Q: How can a nanobody grip a site on Glutaredoxin 2 from Zetaproteobacteria, where greasy leucine and methionine side chains lie among charged ones?

A: It has to cover the nonpolar patches while giving nearby charges and backbone groups a partner or access to water. Every structure and binding effect here comes from computation, not experiment.

Q: The target sequence is: MSTTTPLLPHIQMMSRRDCCLCDDAGAVITAAAEQGWCTWESINVEQDKGLLLRYGMDVPVLVSEGEVLFKHRVTAEQLESALLEIADRGREAA

The starting nanobody, numbered sequentially rather than by an antibody scheme, is: QVQLQESGGGLVQAGGSLRLSCAASGTIISSADNGWYRQAPGKEREFVAAIFSSGITVYADSVKGRFTISRDNAKNTVYLQMNSLKPEDTAVYYCAVRVSSRSTNEPKSYWGQGTQVTVSS

Folding the sequences together gives this model.
Amino acid sequence: MSTTTPLLPHIQMMSRRDCCLCDDAGAVITAAAEQGWCTWESINVEQDKGLLLRYGMDVPVLVSEGEVLFKHRVTAEQLESALLEIADRGREAA
Amino acid sequence: QVQLQESGGGLVQAGGSLRLSCAASGTIISSADNGWYRQAPGKEREFVAAIFSSGITVYADSVKGRFTISRDNAKNTVYLQMNSLKPEDTAVYYCAVRVSSRSTNEPKSYWGQGTQVTVSS
């Protein structure tokens, strides 16, 4: 048995400057992270034209390990459910 | 209500140029993402170019270097300058505007009626 704690889910939020929905989603993710449910980072897609083309009209896009979890909006309840599923998959795979 | 009116299409010989215009009303294009799409007969609509609210532009590989998207905020109009036209550029061109705000349940895409571009060899 490993003595390390399980890794927390990590969320990459694809975002843009002047994006009110991104601000709203960021607040939801911040609250989850403060409760210890995840780590996260905001990725400004405007700094990479490939990301901008892929995600720019859909921001915010929440991605974990290459999988899109949510687009546009997320509630705290939706995020918590998704994070629990990711954590459960990680424990079972280990 | 958001309305988009494309103009500037027509028949042109290969190697020629056209400038498409998309006049918008009911939204402010500088605060939205704006794009051009095209659809040839029997094919799916495909992305051509976009100008984001930030002013950053992106292009499909097939048009990069030949087409330029721009906008005139004072006229609330988006343009597509098409140079070095090829027969494979023949299509109906659609202007699109994507609006996102807290007042909508999801981002909204608005489309014009389209303008025909025909490039003859």

Beginning with this as the parent sequence, is the Ser53Asn/Asn105His variant a weaker or stronger partner?

A: Far weaker, the prediction says. The binder's Ser53 hydrogen-bonds to target Arg16, and its Asn105 grazes target Arg73. The variant has no reliable placement, so neither mutation can be singled out.

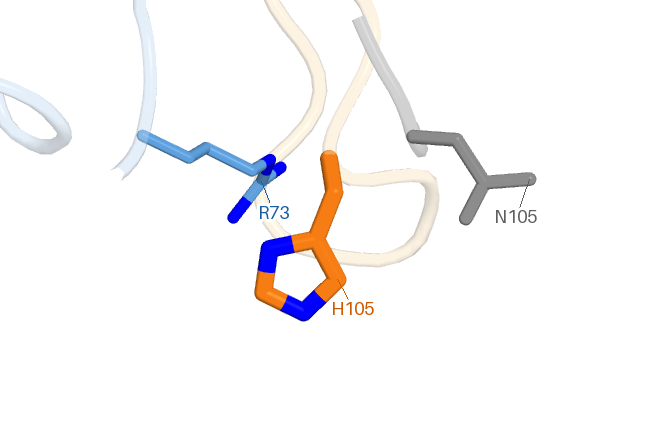
Asn105His beside target Arg73, with the old side chain gray, the new one orange and target residues blue. Throughout, dashed lines are the polar contacts of just the one model drawn; the discussion ignores those that don't recur across predictions.

Q: Indicate whether Pro107Leu/Lys108Tyr raises, lowers or preserves binding.

A: It lowers predicted binding sharply. In the parent's CDR3, Pro107 rests on target His72, while Lys108 makes no lasting contact. No dependable complex emerges to explain the loss.

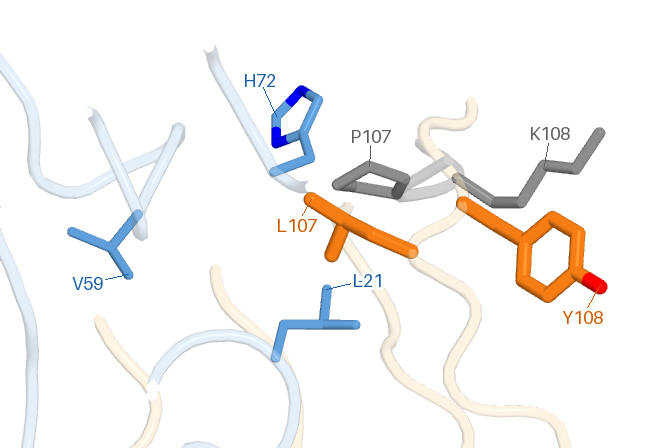
Pro107Leu/Lys108Tyr with target Leu21, Val59 and His72.

Q: Is Asp33Arg/Ile56Met/Thr57Arg favourable or unfavourable?

A: Strongly unfavourable in the model, with no settled pose. Binder Asp33 forms a salt bridge with target Arg16, so reversing its charge plausibly brings repulsion. The other mutations may matter too: Ile56 lies against target Glu46 and Leu52, and Thr57 makes a backbone hydrogen bond to target Lys49.

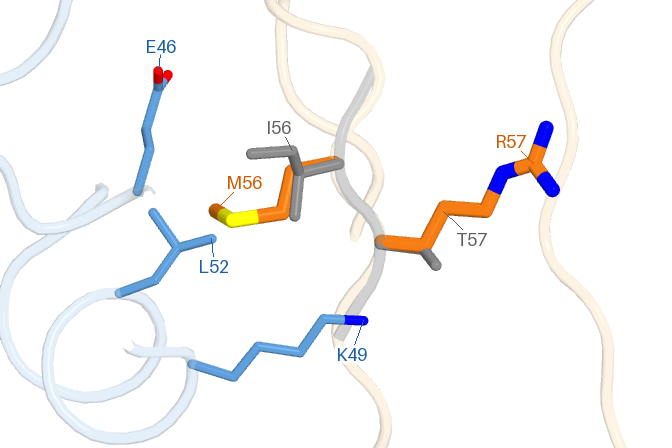
Ile56Met/Thr57Arg with target Glu46, Lys49 and Leu52.

Q: Might Ser54Asp/Ile56Tyr/Ser100Asp be expected to bind more poorly?

A: Yes, much poorer binding is expected, and the pose is uncertain. Binder Ser54 hydrogen-bonds to target Glu46, which an aspartate could repel. Tyrosine also adds bulk at 56, and Asp100 puts a charge where serine brushed target Leu21.

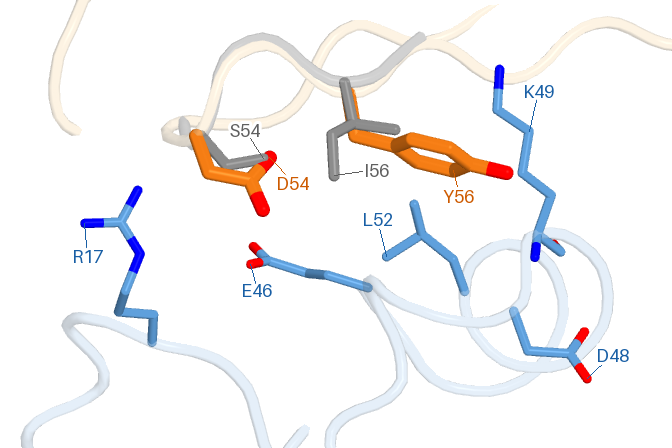
Ile56Tyr/Ser54Asp with target Glu46, Lys49 and Leu52.

Q: Is Ser101Gly/Asn105Lys a weaker or stronger partner?

A: Much weaker, by prediction, with no trustworthy pose. Binder Ser101 makes a backbone hydrogen bond to target Arg73. Glycine might loosen the loop, or Lys105 might sit badly near that positive residue.

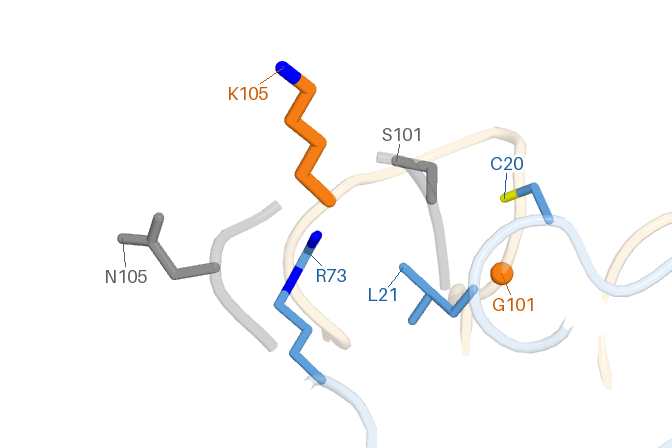
Ser101Gly/Asn105Lys with target Cys20, Leu21 and Arg73.

Q: Does Ile56Leu/Ser100Gln raise, lower or preserve binding?

A: It raises predicted binding. Leu56 keeps isoleucine's contacts with target Glu46 and Leu52. Where Ser100 hardly reached target Leu21, the longer glutamine lies against Cys20 and Leu21 and hydrogen-bonds to the Val59 backbone. That reach probably helps, though the mutations are not separated. Binder Val58 also gains target Leu53, while Ser53 loses its bond to target Arg16. This becomes the parent sequence.

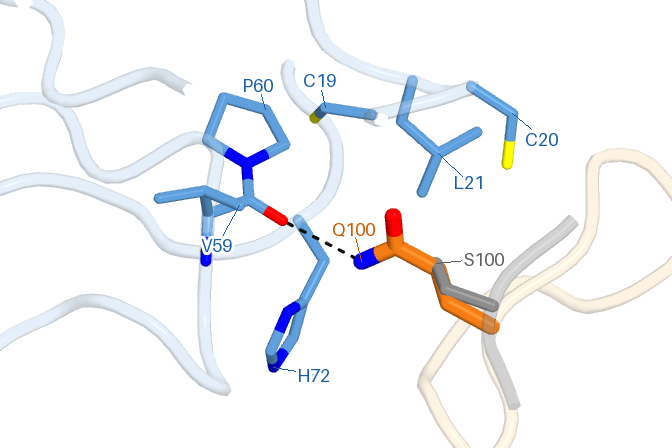
Ser100Gln with target Cys20, Leu21 and Val59.

Q: State whether Thr57Arg/Asn105His is favourable or unfavourable.

A: Unfavourable, as modelled. Arg57 retains the backbone hydrogen bond to target Lys49, and His105 gains one to target Arg73, so the contacts do not explain the decline. A positive charge near Lys49 is one possible cost.

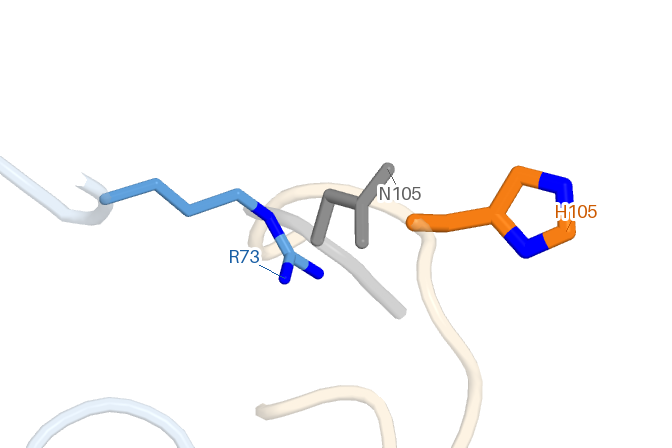
Asn105His with target Arg73.

Q: Might Arg98Val/Asn105Glu bind more poorly?

A: No; predicted binding is similar, and the parent sequence stays. Binder Arg98 lies on target Met57, hydrogen-bonds to its backbone and pairs with target Asp58, whereas valine only skims Met57. Glu105, like asparagine, just brushes target His72 and Arg73. The arginine's contacts seem dispensable, unless the glutamate compensates.

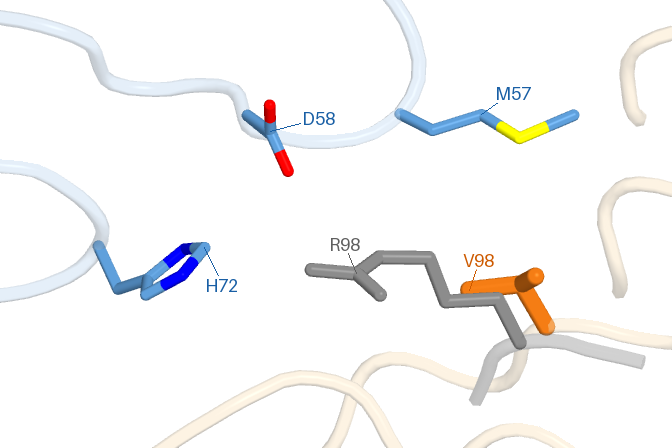
Arg98Val with target Met57, Asp58 and His72.

Q: Is Asp33Thr/Ser54Ala a weaker or stronger partner?

A: Far weaker, the model suggests, with no clear pose. Threonine cannot reproduce Asp33's salt bridge to target Arg16, and may alter its packing on target Met57. Since Ser54 only grazes target Glu46 in this parent, losing the aspartate is the likelier cause.

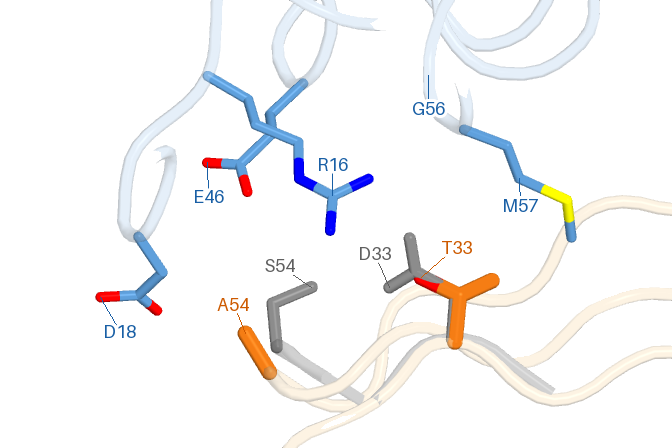
Asp33Thr/Ser54Ala with target Arg16, Glu46 and Met57.

Q: Indicate whether Val58Met/Ser103Val raises, lowers or preserves binding.

A: It greatly lowers computed binding. Binder Val58 sits against target Leu52 and Leu53, while Ser103 scarcely meets target Arg73. Methionine may be too long for that leucine patch, but without a credible pose this is conjecture.

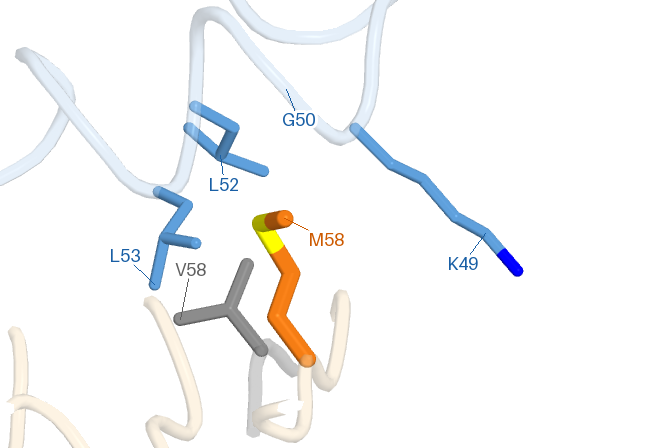
Val58Met with target Lys49, Leu52 and Leu53.

Q: Is Phe52Trp/Thr57Ile favourable or unfavourable?

A: Very unfavourable by prediction, leaving the placement unresolved. Phe52, in CDR2, nestles among target Arg16, Leu52, Gly56 and Met57, where tryptophan may not fit. Isoleucine could in principle keep Thr57's backbone bond to target Lys49, but its effect is not isolated.

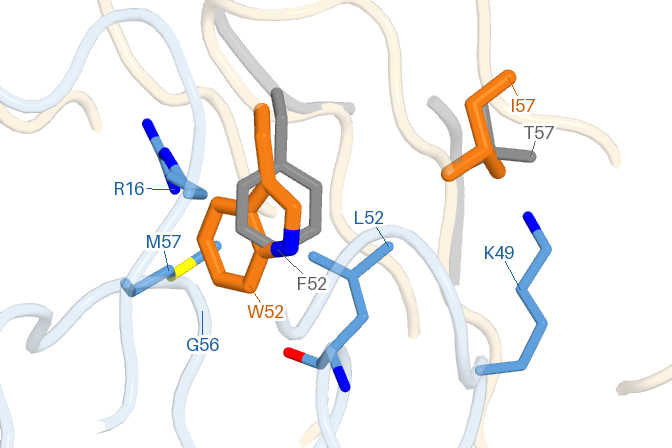
Phe52Trp/Thr57Ile with target Arg16, Lys49, Leu52 and Met57.

Q: Might Val99Pro/Asn105Arg bind more poorly?

A: Yes, far poorer binding is expected, with no firm pose. Binder Val99 has no regular target contact, but proline could distort CDR3. Arg105 would also bring a positive charge near target Arg73.

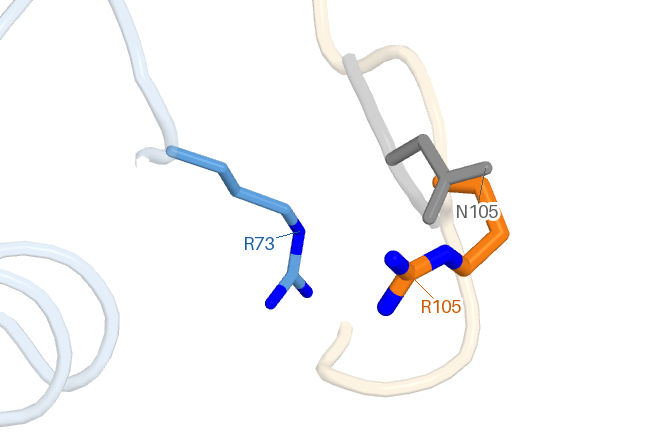
Asn105Arg with target Arg73.

Q: Is Leu56Tyr/Val58Trp a weaker or stronger partner?

A: Much weaker, as computed, and no convincing complex forms. Binder Leu56 and Val58 together cover target Glu46, Leu52 and Leu53. Large rings in their place may crowd this helical surface.

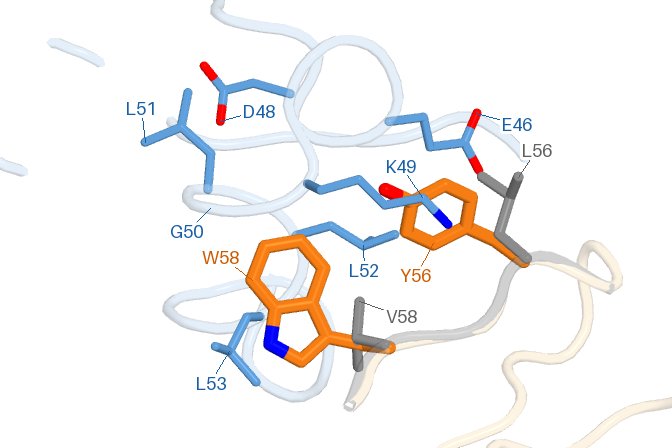
Val58Trp/Leu56Tyr with target Glu46, Leu52 and Leu53.

Q: Does Gly35Pro/Asn105His raise, lower or preserve binding?

A: It raises modelled binding, and becomes the parent sequence. Gly35 had no steady contact, but proline rests on target Met57, which binder Phe47 now reaches too. His105 again makes a backbone hydrogen bond to target Arg73. Because histidine also appears in losing variants, better coverage of Met57 is a reasonable, unproven explanation.

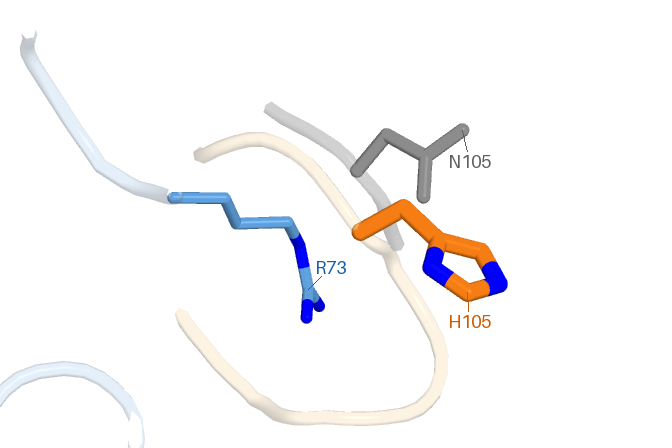
Asn105His with target Arg73.

Q: State whether Phe52Asp/Arg98His/Arg102Thr is favourable or unfavourable.

A: Highly unfavourable in the prediction, and the binder shifts pose. Asp52 leaves phenylalanine's niche for target Lys49 and Leu53. His98 keeps only the packing on target Met57. Thr102 loses arginine's contacts with target Cys20 and Arg73 and its salt bridge to Asp24. Since Arg98 was replaceable earlier, positions 52 and 102 are likelier culprits.

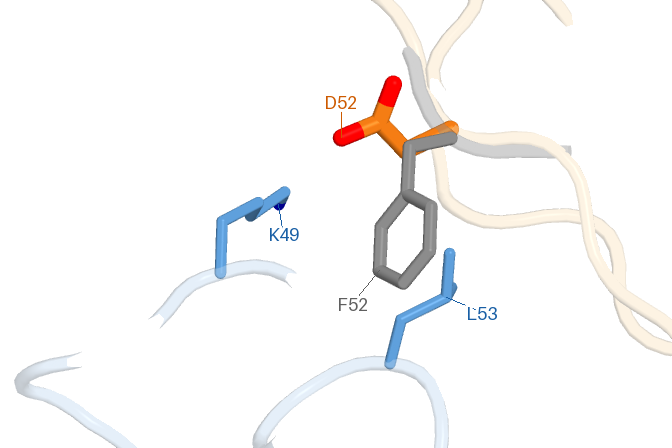
Phe52Asp with target Lys49 and Leu53.

Q: Might Val99Tyr/Pro107Leu/Ser109Phe bind more poorly?

A: No; it is predicted to bind better, and becomes the parent sequence. Leu107 rests on target His72 as proline did, and neither new aromatic residue holds a target contact. The benefit may be indirect, through loop shape: binder Gln100 gains packing on target Cys19 and a hydrogen bond to the Cys20 backbone. Meanwhile binder Arg98 loses its salt bridge and approaches the like-charged target Arg16, Phe47 leaves target Met57, and Arg102 loses its bond to the Cys20 backbone.

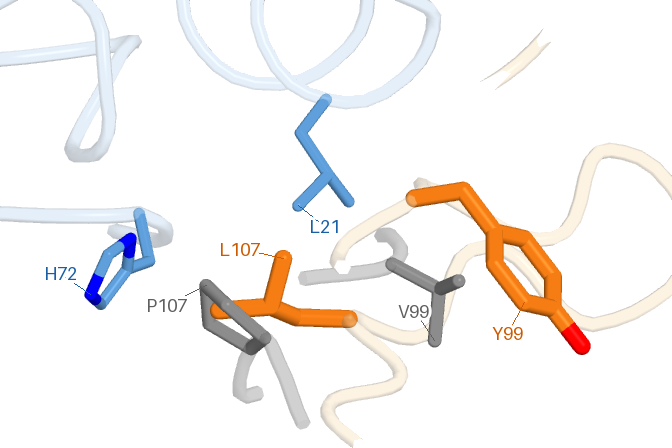
Pro107Leu/Val99Tyr with target Leu21 and His72.

Q: Is Pro35Ser/Leu56Gln/Leu107Gly a weaker or stronger partner?

A: Far weaker, the prediction indicates. Ser35 still touches target Met57, and Gln56 keeps target Leu52 while hydrogen-bonding to the Glu46 backbone. Gly107, however, abandons target His72 and only skims Leu21. Binder Gln100 loses its side-chain bonds to the target's Cys20 and Leu21 backbone. New contacts elsewhere, including backbone bonds at Cys20, apparently do not compensate.

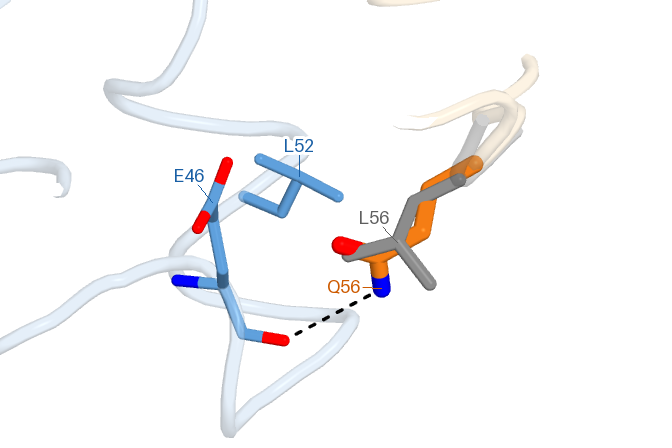
Leu56Gln with target Glu46 and Leu52.

Q: Which design is best overall?

A: The one carrying Gly35Pro/Ile56Leu/Val99Tyr/Ser100Gln/Asn105His/Pro107Leu/Ser109Phe, with a confidently modelled interface and far better predicted binding than the start: QVQLQESGGGLVQAGGSLRLSCAASGTIISSADNPWYRQAPGKEREFVAAIFSSGLTVYADSVKGRFTISRDNAKNTVYLQMNSLKPEDTAVYYCAVRYQSRSTHELKFYWGQGTQVTVSS

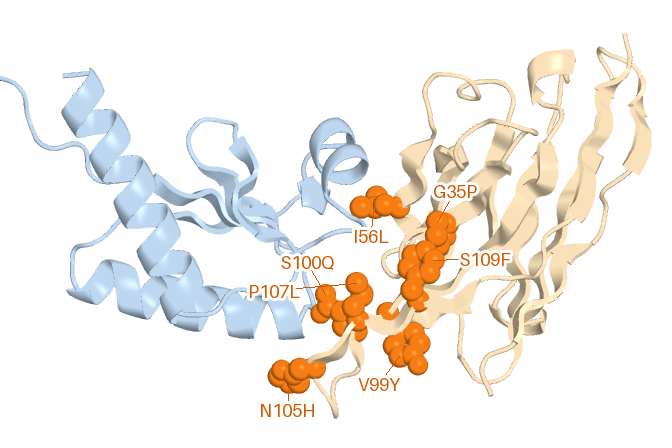
The final complex, with the target pale blue, the binder pale orange and side chains differing from the start as orange spheres.

Q: What does this target want from a binder?

A: The predictions favour close nonpolar cover of target Leu52, Leu53 and Met57, supplied by binder Phe52, Pro35, Phe47, Leu56 and Val58. Around it, they favour Asp33 opposite target Arg16, and small hydroxyl side chains at 53 and 54, which bond to target Arg16 and Glu46 in the final model.

In CDR3 they favour Gln100 reaching the target backbone at Cys20, Leu21 and Val59, and a nonpolar residue at 107 against target His72. His105 suits the final model, where it meets target Cys20 and hydrogen-bonds to Asp24 and Arg73.

They disfavour variants that remove the charge at 33, replace Phe52, put large rings at 56 or 58, place arginine at 57, or add lysine or arginine at 105. Because every trial combines mutations, these preferences for individual positions remain inferences.